The target is a glutaredoxin from Bacteria candidate phyla.

Target sequence: MADSGKIRVTIYRFTGKQGFFTIPERYCEECDLTIAVTRDVLQELNESRFELVIKPWFLYFWEPLWRGGWHAPIVTINGRIFSQGVVPKKDEIKTALAAAQRALEIISV

Starting binder sequence: GVVREIVRAIERYRRRGYPSPYEYPLYAFLAVLADEGDEEARRVLREAEREKGIRLSDFREEIRDFKAFARREGRSPRELIRRLLRRLA

Predicted complex (target, then binder):
């Protein structure tokens, strides 16, 4: 879809606004923590090459489900499941982003 | 058919809790099918509109994004919905 060379990081959260209803934070503390940790990593990298997209799970669950993901919070990197049902560690996120950057550079040659 | 499978899934999620959070996304599948011209899906949505106030216009963004996703996967929206429903079972 995107024509840019940016790496898209998508987080599917269980909580928050889900169209016509809202799920309180207490039902998935991992969702907010995952968002916070991921934002911290992207800020630390200070990279304009990344795009962070937050999607409501109940409106977009079909995207990760097609890829084998079911347990929010789900983090995808360029459409591939990176983590689900956990709060990923910062070093794991950094390693995955570095791998995605190398893959993008190979394709662009 | 696919519409009947969606209705059965909606009924299953209703039994788990009311209102079930998954009930509303399954109406998005019906909205996609209705937008594609499925008469049974249109009928089910009209009933949902009368009962719950759920309208096709409530899903415009999701319909657009779902159809774009189906195109990228090389599948019709109906086929993609059928396969997704089997993964929900």
């Amino acid at each position: 879809m995107a024509d840019s060379g940016k790496i898209r990081v998508t987080i599917y959260r269980f909580t928050g606004k889900q169209g016509f209803f809202t799920i309180p934070e207490r039902y998935c503390e991992e969702c907010d923590l995952t968002i916070a940790v991921t934002r911290d990593v992207l800020q630390e990298l200070n990279e304009s090459r990344f795009e962070l997209v937050i999607k409501p799970w109940f409106l977009y669950f079909w995207e990760p489900l097609w890829r084998g993901g079911w347990h929010a919070p789900i983090v995808t990197i360029n459409g591939r499941i990176f983590s689900q049902g956990v709060v990923p560690k910062k070093d794991e996120i950094k390693t995955a982003l570095a791998a995605a950057q190398r893959a993008l550079e190979i394709i662009s040659v | 058919g696919v519409v009947r499978e969606i209705v059965r899934a909606i009924e299953r999620y209703r039994r788990r809790g009311y209102p079930s959070p998954y009930e509303y996304p399954l109406y998005a599948f019906l909205a996609v099918l209705a937008d594609e011209g499925d008469e049974e899906a249109r009928r089910v949505l009209r009933e949902a509109e009368r009962e719950k106030g759920i309208r096709l216009s409530d899903f415009r963004e999701e319909i657009r994004d779902f159809k774009a996703f189906a195109r990228r996967e090389g599948r019709s929206p109906r086929e993609l919905i059928r396969r997704l429903l089997r993964r929900l079972a």

All structures and effects described here are computed from models of the complex and its interface, and none has been measured.

The first round makes two replacements in the binder, F29I in helix 2 and L84V in helix 5. Phe29 rests against Phe61 of the target, while Leu84 lies among the target's Trp62, Leu65 and Trp66. The pair is predicted to impair binding. Ile29 still reaches target Phe61, but Val84 now meets Phe61 and Trp62 and lets go of Leu65 and Trp66. Valine may be too short to span this hydrophobic patch, although the loss of the ring at position 29 could also contribute. The starting design remains the parent sequence, the one on which further replacements are made.

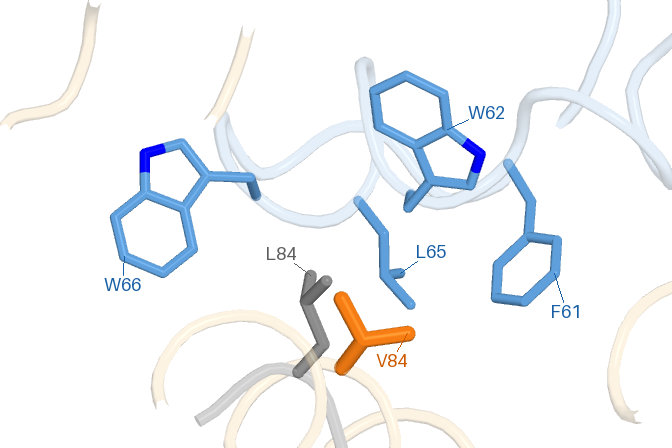
Binder replacement L84V, with the old side chain in gray, the new one in orange, and target Phe61, Trp62, Leu65 and Trp66 in blue. Throughout, dashed lines are the polar contacts of just the one model drawn; the text counts only contacts that most of the models share.

Next come P21M and P25W, both in binder helix 2. Pro21 touches the target's Phe21 and Phe58, and Pro25 its Phe58 and Phe61. Predicted affinity is lower, and neither replacement is kept. Met21 retains the same partners, whereas Trp25 hydrogen-bonds to the backbone of target Phe58 and lies against Leu59, Phe61 and Trp62. Nearby, binder Tyr24 parts from target Phe21 and binder Phe29 from target Phe61. The bulky indole may be making its own contacts at the expense of its neighbours.

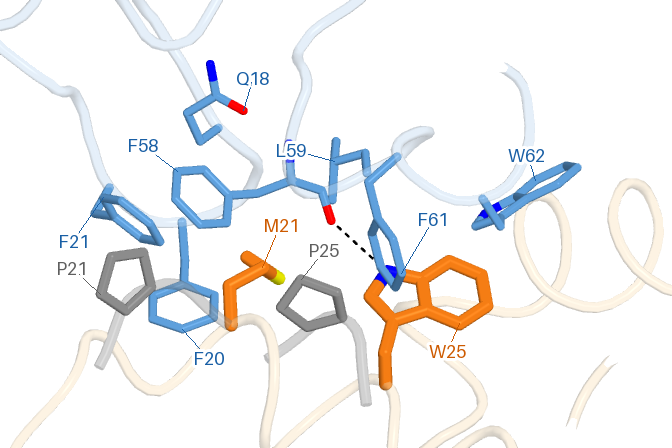
P25W and P21M beside target Phe21, Phe58, Leu59, Phe61 and Trp62.

The third round combines F29A with F69M. Binder Phe29 contacts target Phe61, and Phe69, in helix 4, sits against the target's Trp62, Glu63 and Trp66. This variant is predicted to bind much worse and is set aside. The model cannot place it reliably, so its contacts are unknown. Both replacements take an aromatic ring away from an aromatic surface, a plausible cost that cannot be apportioned between them.

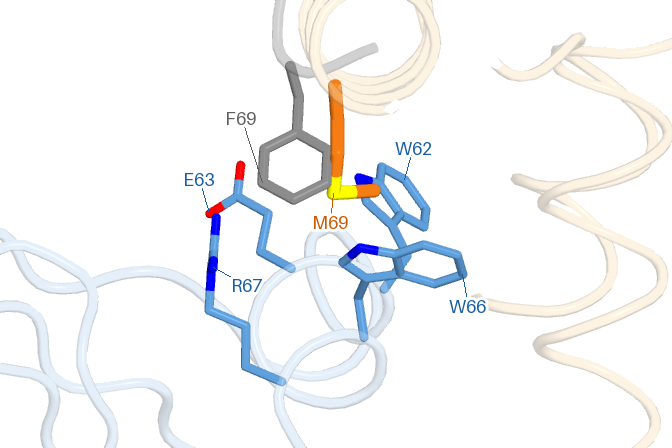
F69M with target Trp62, Glu63, Trp66 and Arg67.

F66Y and L84M follow. The binder's Phe66, in helix 4, leans on target Trp62, which Leu84 also touches along with Leu65 and Trp66. Together the replacements are predicted to be deleterious, and they are dropped. No dependable arrangement of the complex emerges. Tyrosine brings a hydroxyl that needs a polar partner, and methionine has more flexibility to lose on binding than leucine; either might be a liability here.

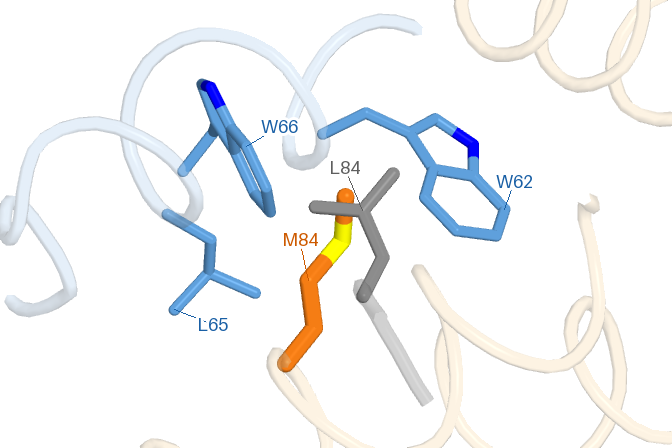
L84M with target Trp62, Leu65 and Trp66.

In round five, E73A alters a glutamate in binder helix 4 that lies against target Trp66, hydrogen-bonds to it, and forms a salt bridge with Arg67. The replacement is predicted to impair binding, so Glu73 stays. The variant's position on the target is uncertain, but a methyl group can supply neither polar interaction. The result suggests that a well-placed carboxylate is useful even on a largely hydrophobic surface.

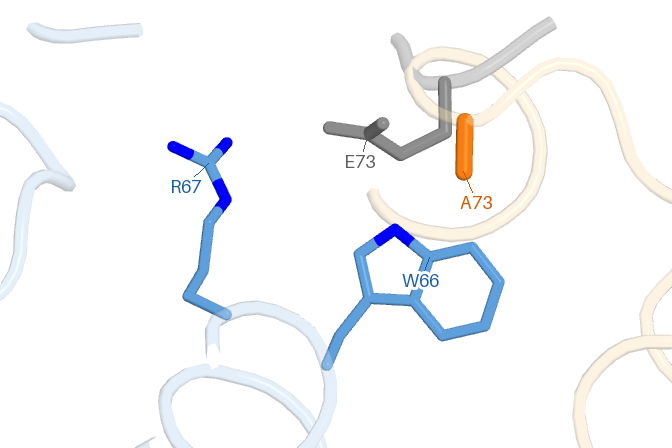
E73A near target Trp66 and Arg67.

F69I changes only the binder phenylalanine that contacts target Trp62, Glu63 and Trp66. Predicted affinity is far lower, and the parent sequence is retained. As with the variant containing Met69, there is no trustworthy model of the bound state, but this time the effect belongs to a single position. Hydrophobicity alone appears insufficient: the two target tryptophans probably favor a broad, flat ring over a compact, branched chain.

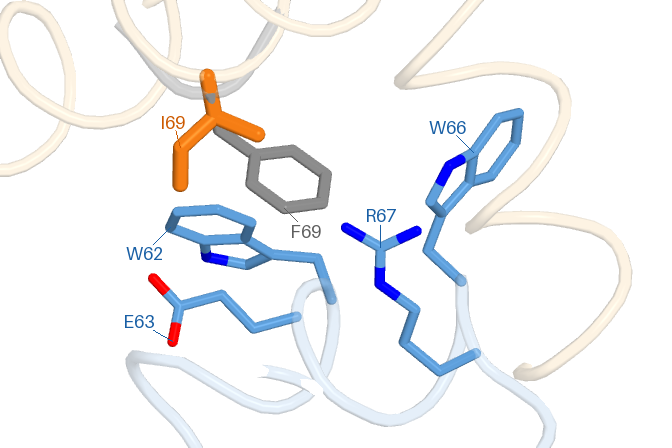
F69I, laid onto the parent's pose, with target Trp62, Glu63, Trp66 and Arg67.

Round seven introduces Y22D into binder helix 2, where Tyr22 hydrogen-bonds to target Trp57 and nestles against Trp57, Phe58 and Trp70. The aspartate variant is predicted to bind worse and is not adopted. Its contacts cannot be assigned with confidence. Aspartate can accept a hydrogen bond, but it lacks the reach and nonpolar face of tyrosine, and its charge is likely to be poorly solvated among aromatic rings.

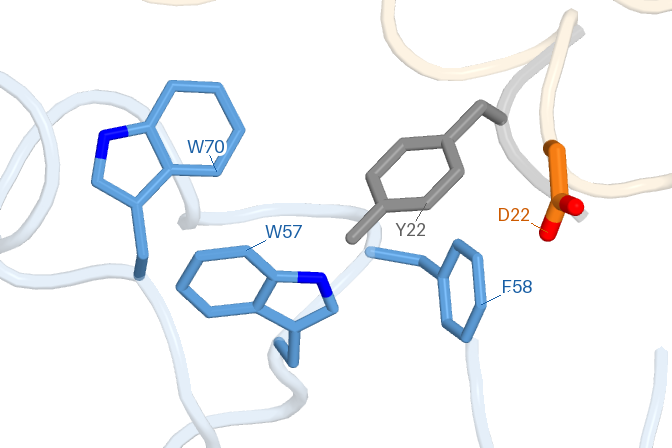
Y22D with target Trp57, Phe58 and Trp70.

L80K exchanges a leucine in binder helix 5 that touches target Trp66. The change is predicted to be deleterious, and Leu80 is kept. Lysine can sometimes lie along a tryptophan ring and form a cation–π interaction, but the model yields no settled complex to support that here. A branched, uncharged side chain seems the better match.

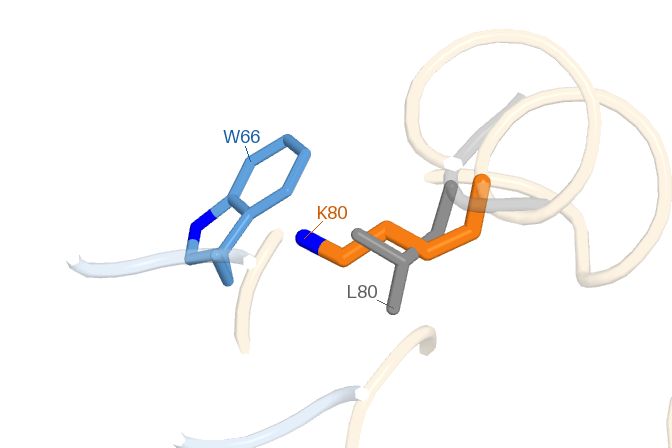
L80K beside target Trp66.

The ninth round pairs Y24L in helix 2 with L84F in helix 5. Binder Tyr24 touches only Phe21 of the target, and Leu84 contacts its Trp62, Leu65 and Trp66. The combination is predicted to improve binding greatly and becomes the parent sequence. Leu24 settles along the target loop formed by Gln18, Gly19, Phe20 and Phe21 and also reaches Phe58, while binder Pro19 comes against target Phe21. Phe84 keeps the partners of the leucine and adds target Phe61.

Leucine may fit the loop more closely than the longer tyrosine, and phenylalanine may fill the hydrophobic patch more completely, but the credit cannot be divided. Binder Tyr22 loses its contact with target Trp70, and binder Arg87 loses both its contact with target Trp66 and its hydrogen bond to that residue's backbone. The same losses accompany the opposite outcome in the first round, so they are unlikely to be decisive.

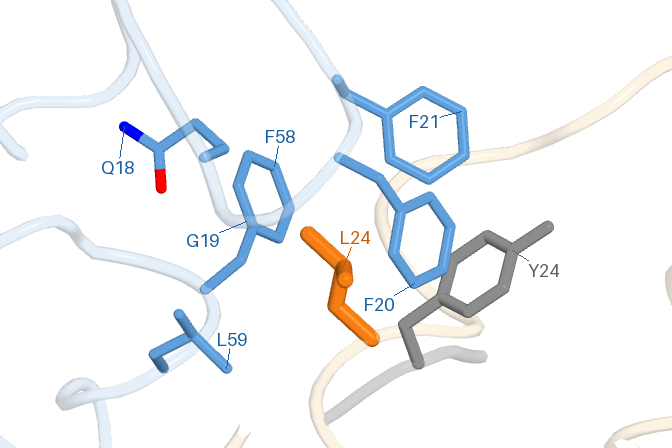
Y24L with target Gln18, Gly19, Phe20, Phe21, Phe58 and Leu59.

P21L is then made in binder helix 2, where Pro21 now touches the target's Phe21, Ile23 and Phe58. The replacement is predicted to be beneficial and joins the parent sequence. Leu21 has the same partners as the proline. Binder Leu24 gains target Leu59 while releasing Gly19 and Phe21, and binder Pro19 also leaves target Phe21. These exchanges do not clearly explain the gain, though leucine may fill the space more snugly. Methionine at this position appears only alongside P25W, so the two side chains cannot be compared directly.

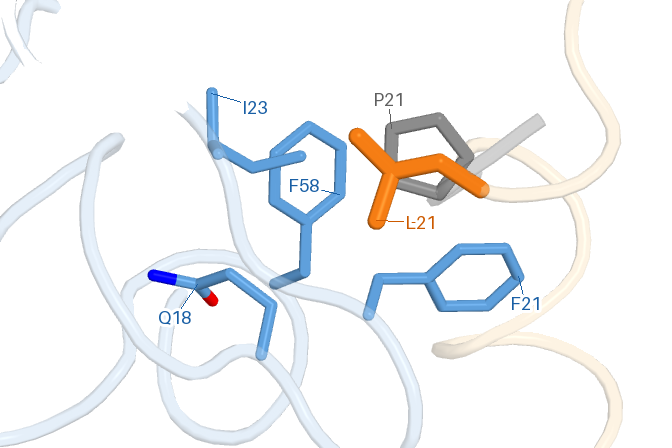
P21L with target Gln18, Phe21, Ile23 and Phe58.

Round eleven, L80A, shortens the binder leucine that rests on target Trp66. Predicted affinity falls sharply, and the replacement is discarded. Ala80 makes no persistent contact with the target. Taken with the lysine result, this suggests that the position needs both bulk and nonpolar character, to cover the tryptophan and perhaps to support neighbouring binder side chains.

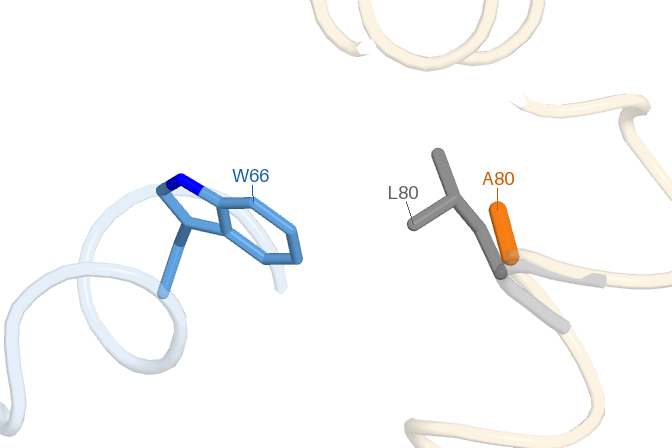
L80A beside target Trp66.

V44A and D65N are tested together. Binder Val44, in helix 3, has no regular partner on the target, whereas Asp65, in helix 4, hydrogen-bonds to target Tyr60 and touches Tyr60 and Trp62. The variant is predicted to bind far worse and goes no further. Its bound position is unresolved. A neutral amide may accept the tyrosine's hydrogen bond less strongly than a carboxylate, but trimming Val44 could equally loosen the binder's own fold.

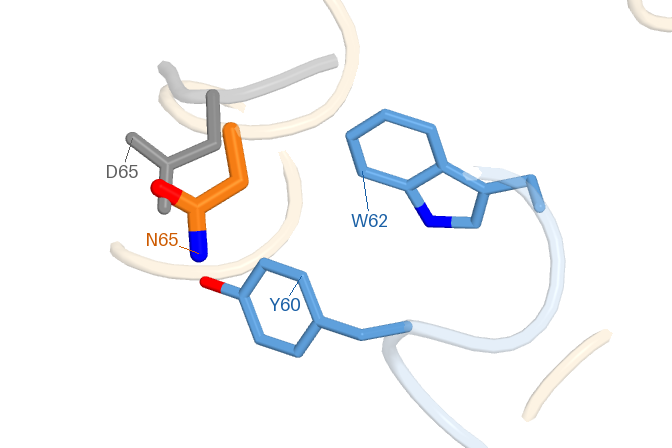
D65N, superimposed on the parent's pose, with target Tyr60 and Trp62.

The thirteenth round combines E62D with L80A. In the parent sequence, Glu62 of binder helix 4 lies against target Leu59 and Tyr60, and Leu80 against target Trp66. The pair is predicted to impair binding severely and is rejected. The model offers no reliable contacts. Since L80A alone carries a large predicted penalty, little can be learned here about the aspartate.

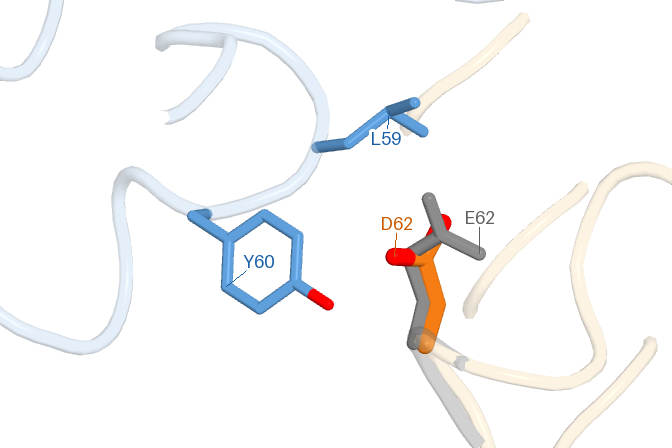
E62D, laid onto the parent's pose, with target Leu59 and Tyr60.

A28V enlarges a residue in binder helix 2 that only grazes target Leu59. Predicted affinity is lower, so alanine remains. Val28 brushes the target's Leu59 and Trp62 without engaging either firmly, and these contacts do not account for the decline. One possibility is that valine, which branches close to the backbone, suits the helix less well than alanine.

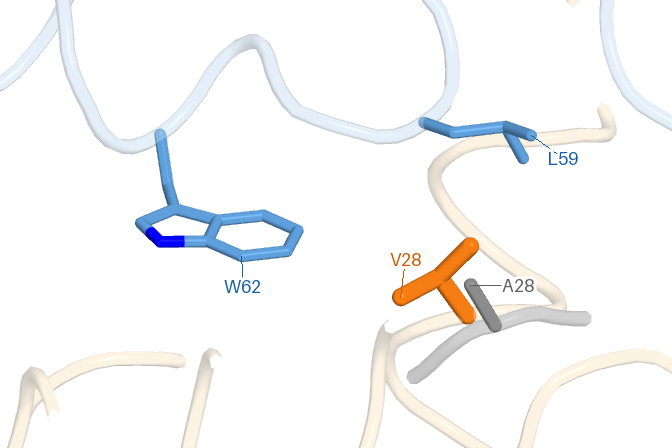
A28V near target Leu59 and Trp62.

Round fifteen makes L80A and F84L in binder helix 5. Leu80 touches target Trp66, and Phe84 spans the target's Phe61, Trp62, Leu65 and Trp66. The two are predicted to be strongly deleterious and are not carried forward. Ala80 does reach target Trp66 in this model, but Leu84 gives up Phe61, and binder Leu24 and Ile54 both leave target Phe20. Several interactions are gained: binder Leu24 meets target Phe21, binder Glu73 forms a salt bridge with target Arg67, and binder Arg87 hydrogen-bonds to the backbone of target Leu65. They apparently cannot make up for the lost nonpolar bulk. Because L80A is costly by itself, the round does not isolate the value of Phe84.

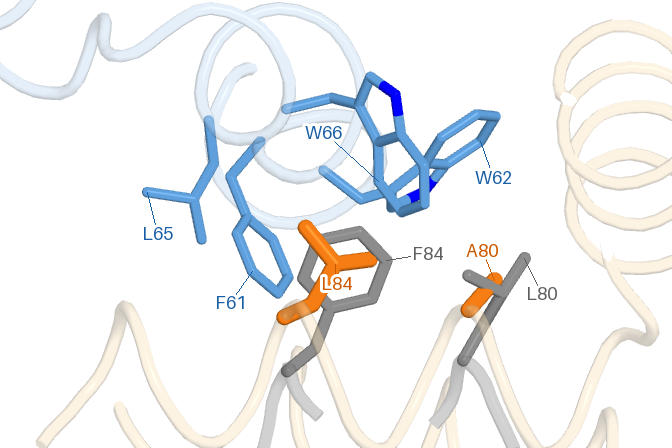
F84L and L80A with target Phe61, Trp62, Leu65 and Trp66.

I6A is next paired with E62D. Binder Ile6, in helix 1, makes no lasting contact with the target, while Glu62 touches the target's Leu59 and Tyr60. This variant is predicted to bind much worse, leaving the parent sequence unchanged. It cannot be positioned on the target with any certainty. Aspartate preserves the charge but has one less methylene to lay against those residues; alternatively, removing the isoleucine may weaken the binder's internal packing.

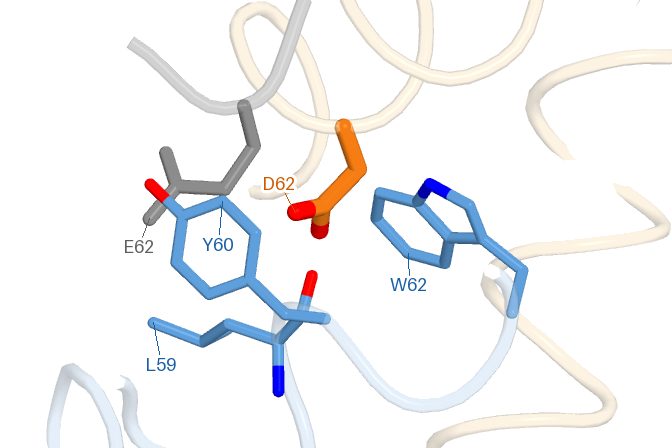
E62D with target Leu59, Tyr60 and Trp62.

Round seventeen brings together P25M and E62D. Binder Pro25 sits against target Phe58 and Phe61, and Glu62 against target Leu59 and Tyr60. Predicted affinity is far lower, and both original residues stay. The geometry of the complex is again uncertain. Every variant containing E62D fares badly, which casts suspicion on it, but it is never tested alone, and methionine may also fit poorly in the space of a proline.

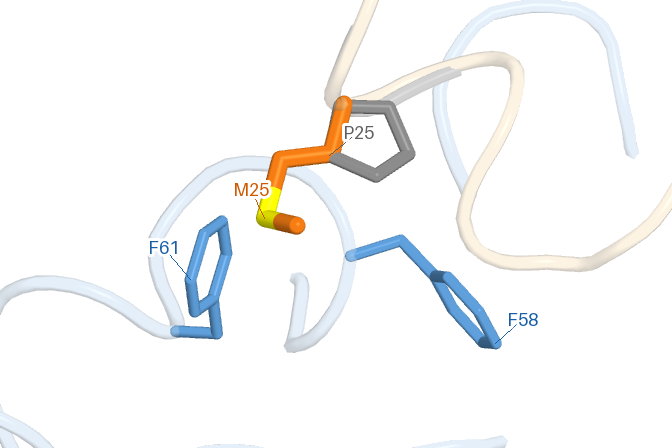
P25M, superimposed on the parent's pose, with target Phe58 and Phe61.

P25I changes only the binder proline that contacts target Phe58 and Phe61. It is predicted to impair binding greatly and is not kept. Although no credible bound structure is available, the result agrees with those for the variants containing Trp25 and Met25. Proline's compact ring probably fits closely against the two phenylalanines, and its constrained backbone may help shape this part of helix 2.

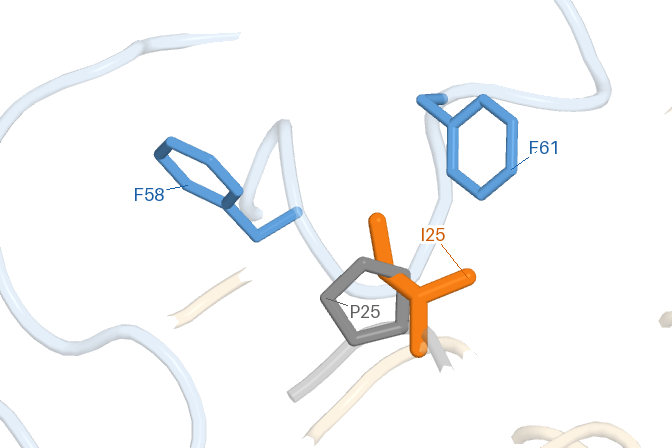
P25I with target Phe58 and Phe61.

The best design is the parent sequence established in round ten, carrying P21L, Y24L and L84F. It is predicted to bind far better than the starting design, and its interface is modelled with confidence.

Final binder sequence: GVVREIVRAIERYRRRGYPSLYELPLYAFLAVLADEGDEEARRVLREAEREKGIRLSDFREEIRDFKAFARREGRSPRELIRRFLRRLA

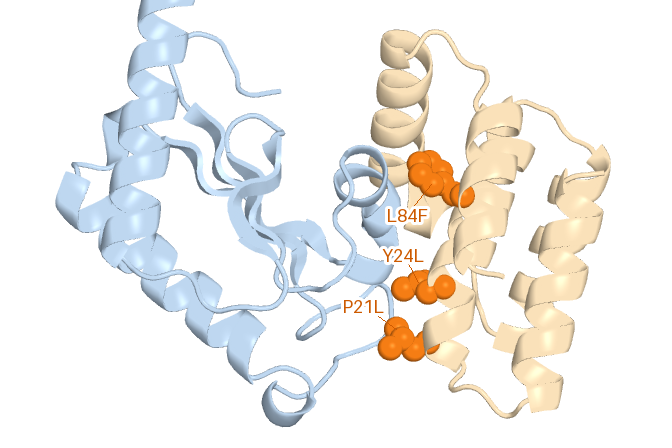
The whole final complex, with the target in pale blue, the binder in pale orange, and side chains that differ from the start as orange spheres.

The predictions favor a binder that covers the target's aromatic helical surface, from Phe58 to Trp66, and the adjacent loop around Phe20 and Phe21 with closely fitting nonpolar side chains. In binder helix 2, this means leucine at position 21 against target Phe21, Ile23 and Phe58, and proline at position 25 against target Phe58 and Phe61. Around the target's Trp62 and Trp66, it means an aromatic ring at binder position 69 and a full-sized hydrophobic residue such as leucine at position 80. Binder Leu24, against target Gln18, Phe20 and Leu59, and Phe84, across target Phe61, Trp62, Leu65 and Trp66, are favored as a pair.

Among polar residues, binder Glu73 is worth keeping for its modelled hydrogen bond to target Trp66, and Tyr22 is preferred to aspartate. Binder Asp65 and Glu62 near target Tyr60, and Phe29 and Phe66 on the aromatic surface, are also best retained, although the evidence for these comes only from combined replacements. The predictions argue against introducing charge at binder positions 22 and 80, shrinking Leu80, giving up the ring of Phe69, and putting larger side chains in place of Pro25 or Ala28.